Interviewer: One asparagine stands out at this site: it sits on a helix, while the residues around it belong to strands and loops. Which protein is it in, and what is the starting point?

Designer: The target is an acyl-CoA thioesterase from Sphingomonas, and the binder is a 91-residue minibinder. Every structure and every binding outcome discussed here is computed, not measured.

Interviewer: Here are the two sequences.

Target: MTNETITGDKMASDAGLRLAHYPYHYTTALRQSDSRGNGHVANGKLAALADDAREDVHTKIMGDRMAGHALHIVESNFRFLHEVTYPGSLIIGVGIEEIGNSSLREVLGFFRDDRCYVFSRLVIVKTAGGRSAPLTSEERARAEAFLVRR
Starting binder: MSRREALRELRDRLNDENLDRRGSGGIEAYAITVSRRSFSLTVWVDASLADRAERLLYEIFGDVASSITVRKFIDADDGRPLASLTATVDV

The predicted pose of the binder on its target:
Amino acid sequence: MTNETITGDKMASDAGLRLAHYPYHYTTALRQSDSRGNGHVANGKLAALADDAREDVHTKIMGDRMAGHALHIVESNFRFLHEVTYPGSLIIGVGIEEIGNSSLREVLGFFRDDRCYVFSRLVIVKTAGGRSAPLTSEERARAEAFLVRR
Amino acid sequence: MSRREALRELRDRLNDENLDRRGSGGIEAYAITVSRRSFSLTVWVDASLADRAERLLYEIFGDVASSITVRKFIDADDGRPLASLTATVDV
Repeated sequence: MTNETITGDKMASDAGLRLAHYPYHYTTALRQSDSRGNGHVANGKLAALADDAREDVHTKIMGDRMAGHALHIVESNFRFLHEVTYPGSLIIGVGIEEIGNSSLREVLGFFRDDRCYVFSRLVIVKTAGGRSAPLTSEERARAEAFLVRR
Repeated sequence: MSRREALRELRDRLNDENLDRRGSGGIEAYAITVSRRSFSLTVWVDASLADRAERLLYEIFGDVASSITVRKFIDADDGRPLASLTATVDV
């Protein structure tokens, strides 16, 4: 094994670091209670904001939800690139990289002043009765509206 | 220490000890991955800090991690020598 040079290890692509990459934008103002005593916004709060932003998109994709159908996170990855501070607001970009048979690969970017502070990838699975279930043709069509831009 | 407690402890230390601040002389960036079967933490540091970061990961995860790995590389954007260090905990 060589230790000389290994190129590139960043999680986010250059495209994912730009707000325009994301078809859906969720804007939220931070509150004083979101920060620790030194102005830092905790990672758990950032994850909760991601959940809020994704809920809007999920509602649009699922439409009238049949009983027992759900979307579940089966994997999440958050990369914290810069410290998020209070006060101020954030814009959370939400998009889909890939639509599978029963799954969505979602991406989020957290932005302030055209700079990405947090990047996230999630694997989401649709279930019915506790088992994976295929997206309907209507759900797939609505999800396609959220595919990320190049 | 349980897996959930270890992750919480790391998050708290990253937030409280300047290891979560880019450009502070510590961690340049970090990532947390959670899946049904495992979770992992990756930290990126200047290569000169790799030994220190590795010791921190062993301090936090040494009893519970299934692996702790180190990769060294050159940042494609600015040519800086960096290291990524990943601790993985299986559930």

That asparagine is the target's Asn43. What meets it?

Designer: The binder's Tyr30 hydrogen-bonds to it. Tyr30 lies on the binder's first strand, which pairs backbone to backbone with the target's strand at Ser76, Phe78 and Phe80. The binder's third strand runs along the target loop containing Ile6 and Asp9.

Interviewer: Take the mutant carrying R36M and D75L. What happens?

Designer: Predicted binding is reduced, so the starting design remains the running best. The binder's Arg36, on a loop, only grazes the target's Val74, and Asp75, on strand three, has no steady contact. With both changed, the model no longer places the binder confidently. Two charges give way to greasy side chains, which may be the trouble, but the pair can't be separated.

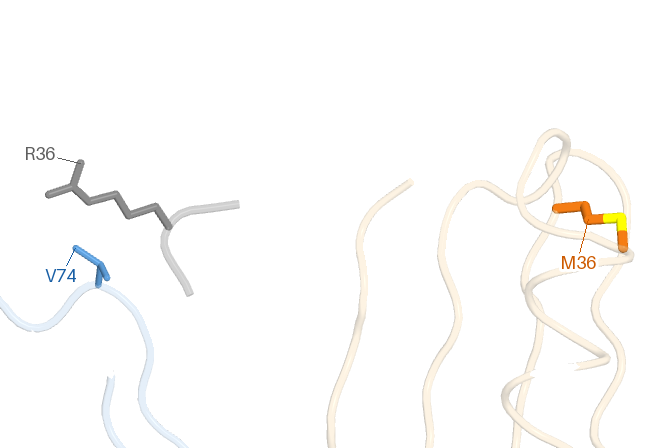
R36M, with the old side chain gray, the new one orange and the target's Val74 blue; the variant is laid onto the earlier design's pose. Dashes in these pictures mark polar contacts in a single prediction; the description keeps to bonds found in a majority of the models.

Interviewer: And R36K alone?

Designer: Predicted binding is unchanged, and the running best stays put. Lys36 brushes Val74 just as Arg36 does. Both are long and positively charged, which probably explains why the swap matters so little.

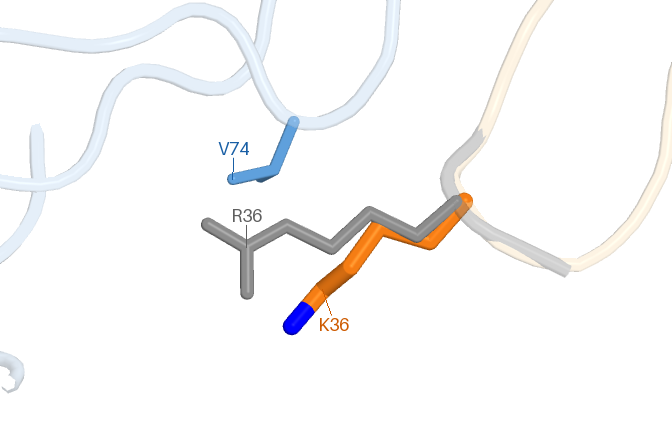
R36K beside the target's Val74.

Interviewer: Next, R71M together with A76F.

Designer: This mutant scores below the running best, which is kept. On strand three, the binder's Arg71 forms a salt bridge with the target's Asp9; methionine has no charge to offer in return. Ala76, on the following loop, has no steady contact before the change. The altered binder has no reliable modelled placement, and the two substitutions share the blame.

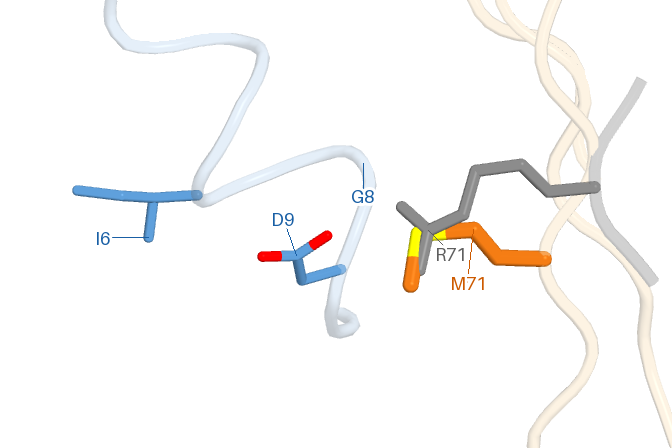
R71M near the target's Ile6, Gly8 and Asp9.

Interviewer: What does R22M do?

Designer: The modelled interaction gets much stronger, and R22M is carried forward in a new running best. Arg22, on the binder's second helix, merely skims the target's Leu81 and His82, and Met22 touches nothing steadily. Elsewhere, the binder's Asp16 now packs against the target's Arg36. These contacts don't really explain so large a gain.

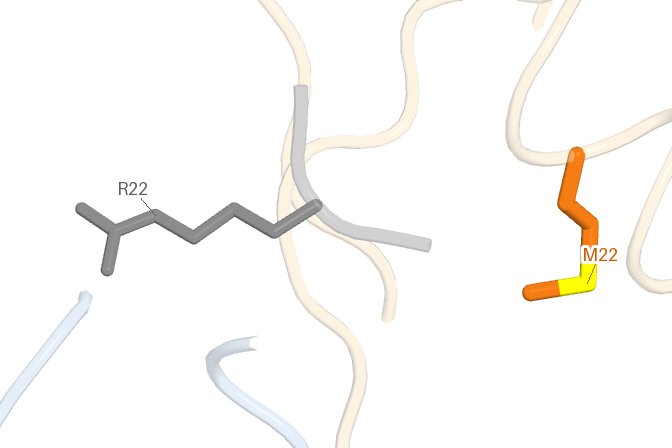
R22M, with the old binder laid onto the new pose; no target residue is close enough to be drawn.

Interviewer: On that background, L57A?

Designer: It is predicted to impair binding, and the running best stands. Residue 57 is on the binder's third helix, without steady target contact before or after. The mutant even gains a salt bridge between its Asp75 and the target's Lys10, so the interface doesn't account for the loss. Trimming a greasy side chain might weaken the binder's own packing, but that is a guess.

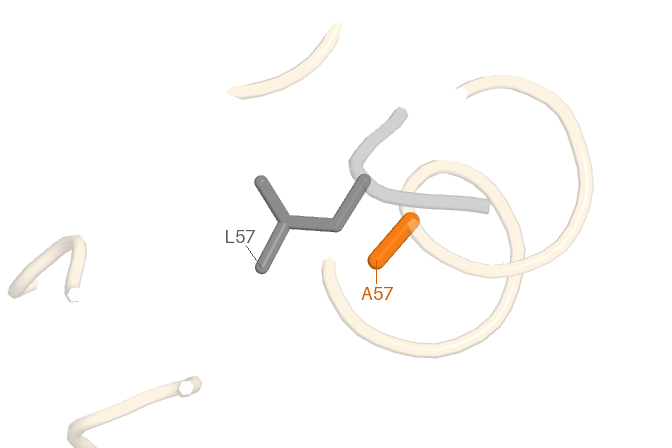
L57A, with no target residue close enough to be drawn.

Interviewer: Now R36T with D75S.

Designer: The modelled interaction gets weaker, and neither substitution is kept. In the running best, the binder's Arg36 packs against Val74, while Asp75 lightly touches Lys10. Thr36 only brushes Val74, and Ser75 loses its touch altogether. Shorter reach at 36 and a missing negative charge near Lys10 could each contribute.

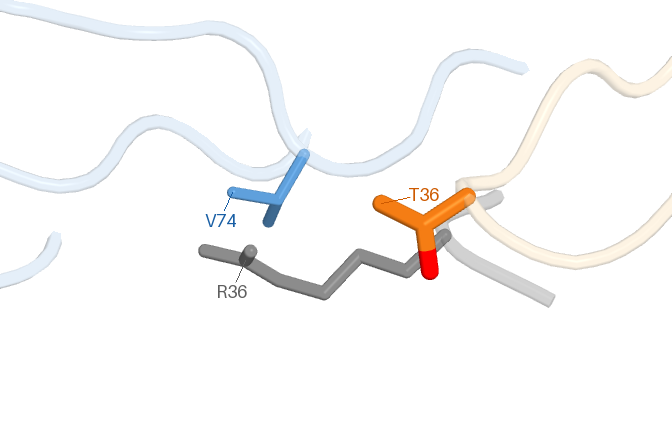
R36T beside the target's Val74.

Interviewer: Back to the asparagine, then: Y30M?

Designer: Predicted binding is sharply reduced, so Tyr30 stays. Met30 keeps the backbone pairing with Phe80 and still packs there, but the hydrogen bond to Asn43 and the packing on it are gone. Methionine has neither a hydroxyl nor a ring, which likely explains the damage. A new salt bridge from the binder's Asp20 to the target's Arg36 doesn't make up for it.

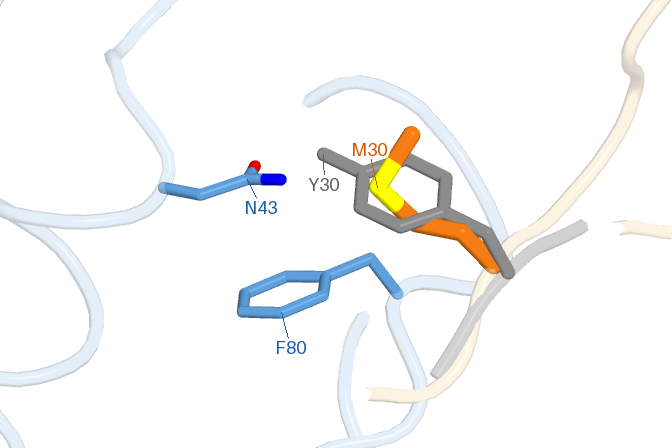
Y30M beside the target's Asn43 and Phe80.

Interviewer: One residue earlier on that strand, A29G.

Designer: This mutant scores far below the running best, which is unchanged. Ala29 packs against the target's Leu81; Gly29 just grazes Phe80. Losing even a single methyl group appears costly here, perhaps also because glycine makes a strand more flexible.

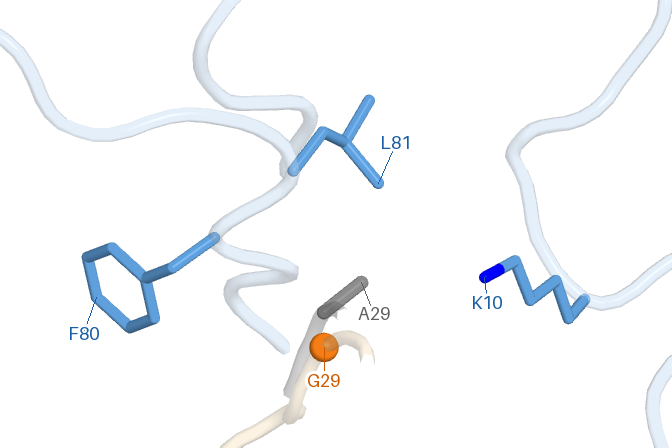
A29G near the target's Lys10, Phe80 and Leu81.

Interviewer: And A29D at the same place?

Designer: It is predicted to impair binding severely, and alanine is retained. The packing on Leu81 has no dependable replacement, since the model finds no trustworthy placement. A charged side chain is a poor match for greasy Leu81, which is the likeliest reason.

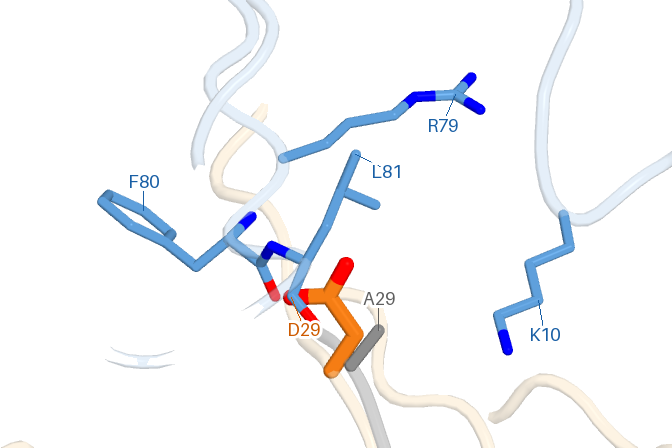
A29D near the target's Lys10, Arg79, Phe80 and Leu81, the variant laid onto the earlier design's pose.

Interviewer: Consider T33N plus R36L.

Designer: Predicted binding is reduced, and the running best holds. Yet the listed contacts survive: Asn33, on strand one, still hydrogen-bonds to the target's Asn77, and Leu36 still packs on Val74. The contacts offer no explanation, and nothing here shows which substitution does the harm.

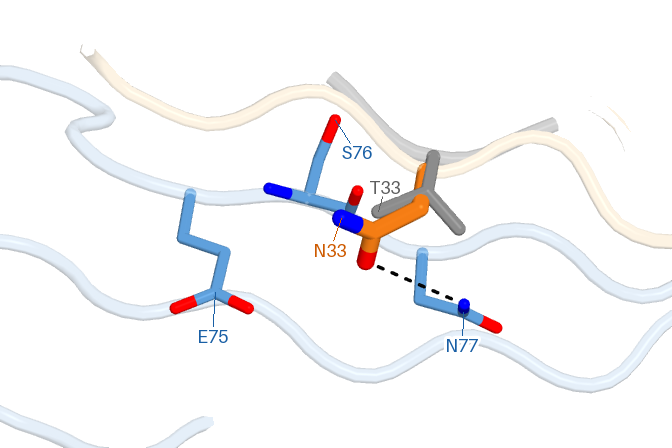
T33N near the target's Glu75, Ser76 and Asn77.

Interviewer: Y30L with K72R?

Designer: The modelled interaction gets much weaker, and the running best is kept. Leu30 can't supply tyrosine's hydrogen bond to Asn43, which fits the loss seen with Y30M. Lys72, on strand three, only skims the target's Asn3 and Ile6. The model has no confident placement for this mutant, and the share due to K72R is unknown.

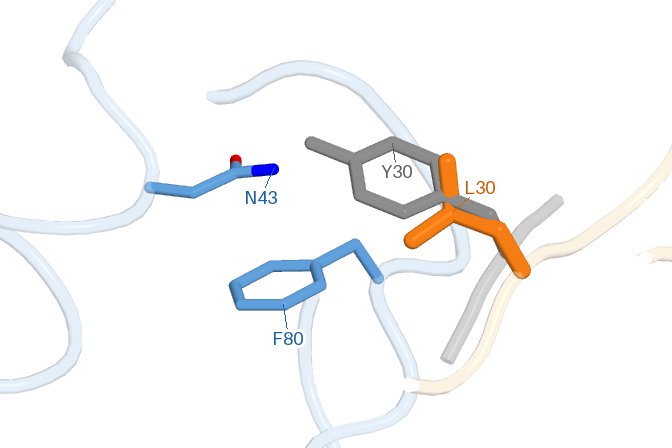
Y30L beside the target's Asn43 and Phe80.

Interviewer: What of S35H and K72Y?

Designer: This pair scores far below the running best, so neither is adopted. Ser35, at the end of strand one, lightly touches Val74 and Glu75, and Lys72 brushes Asn3 and Ile6. Both new side chains are ringed and bulkier or stiffer, which may disturb the fit. Again the predicted placement is unreliable, and the two effects can't be told apart.

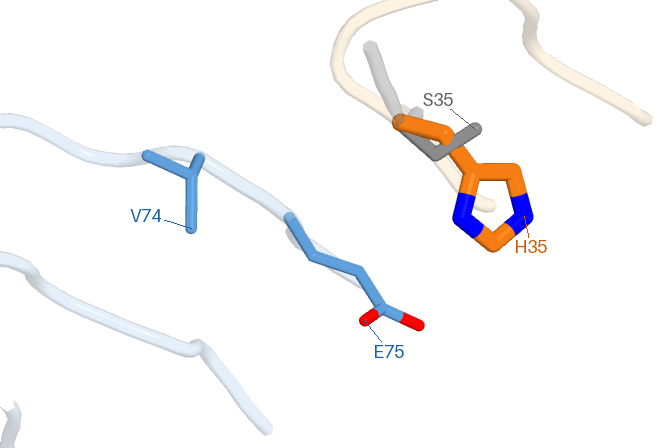
S35H near the target's Val74 and Glu75.

Interviewer: K72M and F73M, side by side on strand three?

Designer: Predicted binding drops steeply, and the running best keeps both original residues. Phe73 packs against the target's Ile6, whereas Met73 barely reaches it; Met72 loses lysine's light touches. Giving up the broad aromatic ring is a plausible cause, though K72M changes at the same time.

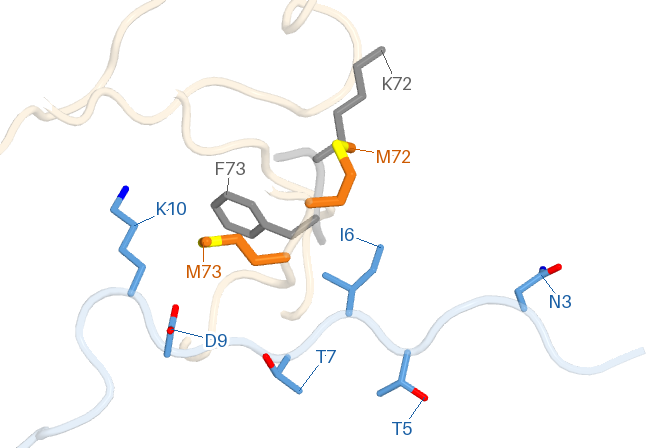
K72M and F73M near the target's Asn3, Thr5, Ile6, Thr7, Asp9 and Lys10.

Interviewer: V34T, back on strand one?

Designer: Predicted binding is about level with the running best, which therefore stays as it is. Residue 34 pairs with Ser76 through its backbone, and that pairing persists with threonine. The two side chains are similar in size, so a small effect makes sense.

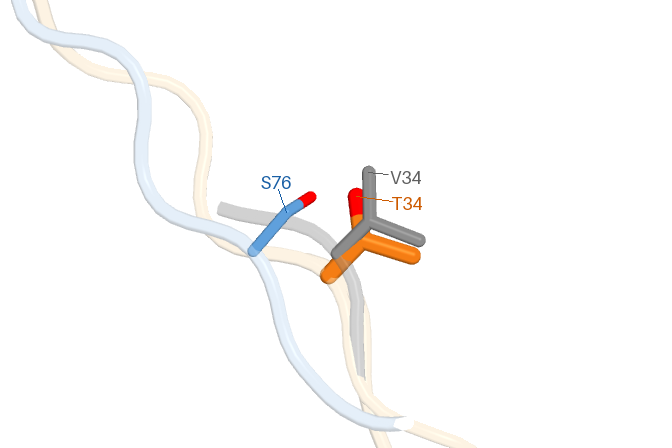
V34T beside the target's Ser76.

Interviewer: Then L14M with W44E.

Designer: The modelled interaction gets much stronger, and both substitutions join R22M in the new running best. Trp44, on strand two, packs on the target's Lys10. Glu44 packs on Lys10 and Met11, and its side chain hydrogen-bonds to Met11's backbone. The binder's Ala29, Ala31 and Thr42 now also pack on Met11. A negative charge plausibly suits Lys10. Leu14 only grazes Asn43 and Met14 has no steady contact, but its contribution isn't isolated.

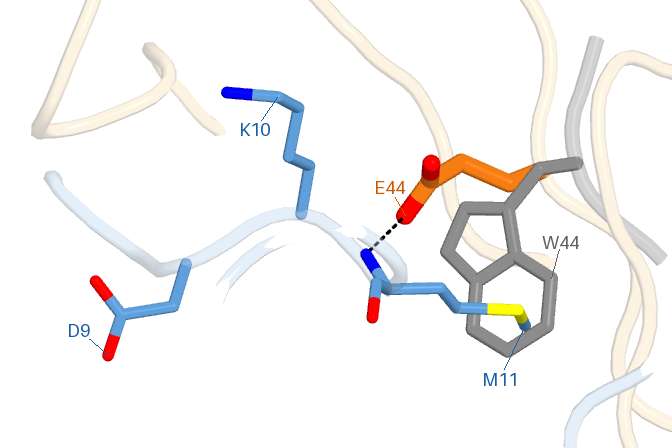
W44E near the target's Asp9, Lys10 and Met11.

Interviewer: And L19Y with A31Y on top of that?

Designer: Predicted binding is far worse, and the running best is retained. Ala31 packs on Met11 and Arg79; Tyr31 has no steady contact, and the whole binder adopts a different pose. Leu19, on helix two, goes from grazing the target's Arg36 to nothing steady. Tyrosine may be too large for the space at 31, though L19Y could also matter.

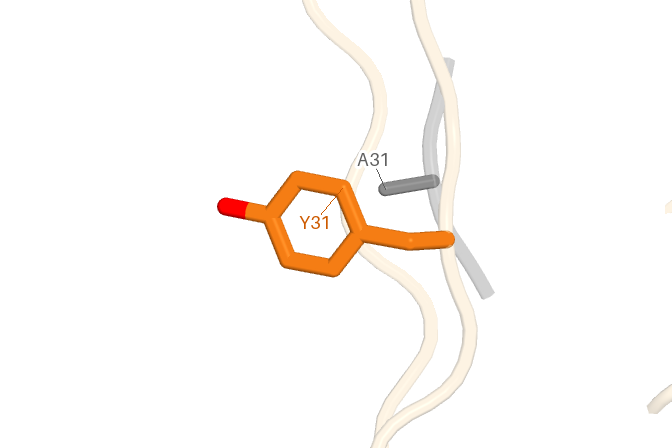
A31Y, with the old binder laid onto the new pose; no target residue is close enough to be drawn.

Interviewer: So which design ends up on top?

Designer: The starting design plus R22M, L14M and W44E, predicted to bind far better than the start, with a confidently modelled interface.

Final binder: MSRREALRELRDRMNDENLDRMGSGGIEAYAITVSRRSFSLTVEVDASLADRAERLLYEIFGDVASSITVRKFIDADDGRPLASLTATVDV

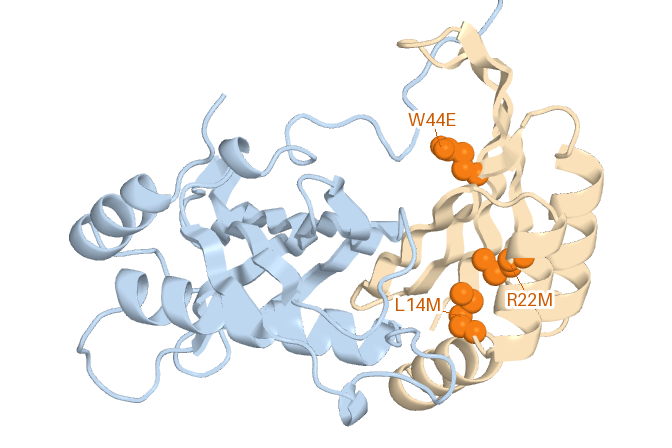
The whole final complex, target pale blue and binder pale orange, with the side chains that differ from the start as orange spheres.

Interviewer: What does this target want from a binder?

Designer: The predictions favor a strand that pairs with Ser76, Phe78 and Phe80, with tyrosine at 30 for Asn43; both replacements tried there lose badly, one of them alone. Position 29 wants a small, greasy alanine, neither glycine nor a charge. Alanine also looks best at 31, where bulk is suspect, while 34 accepts valine or threonine.

Interviewer: And around the loop?

Designer: Acidic side chains suit Lys10: in the final model Glu44 packs on it, and Asp75 and Asp77 form salt bridges with it. Replacing Asp75 only ever accompanies losses, but always alongside a change at 36. There, lysine matches arginine, while uncharged residues appear only in losing pairs. An aromatic at 73 seems valuable for packing along Ile6 to Lys10, though its one test is also paired. On helix two, methionine is strongly favored over arginine at 22, for reasons the contacts leave open.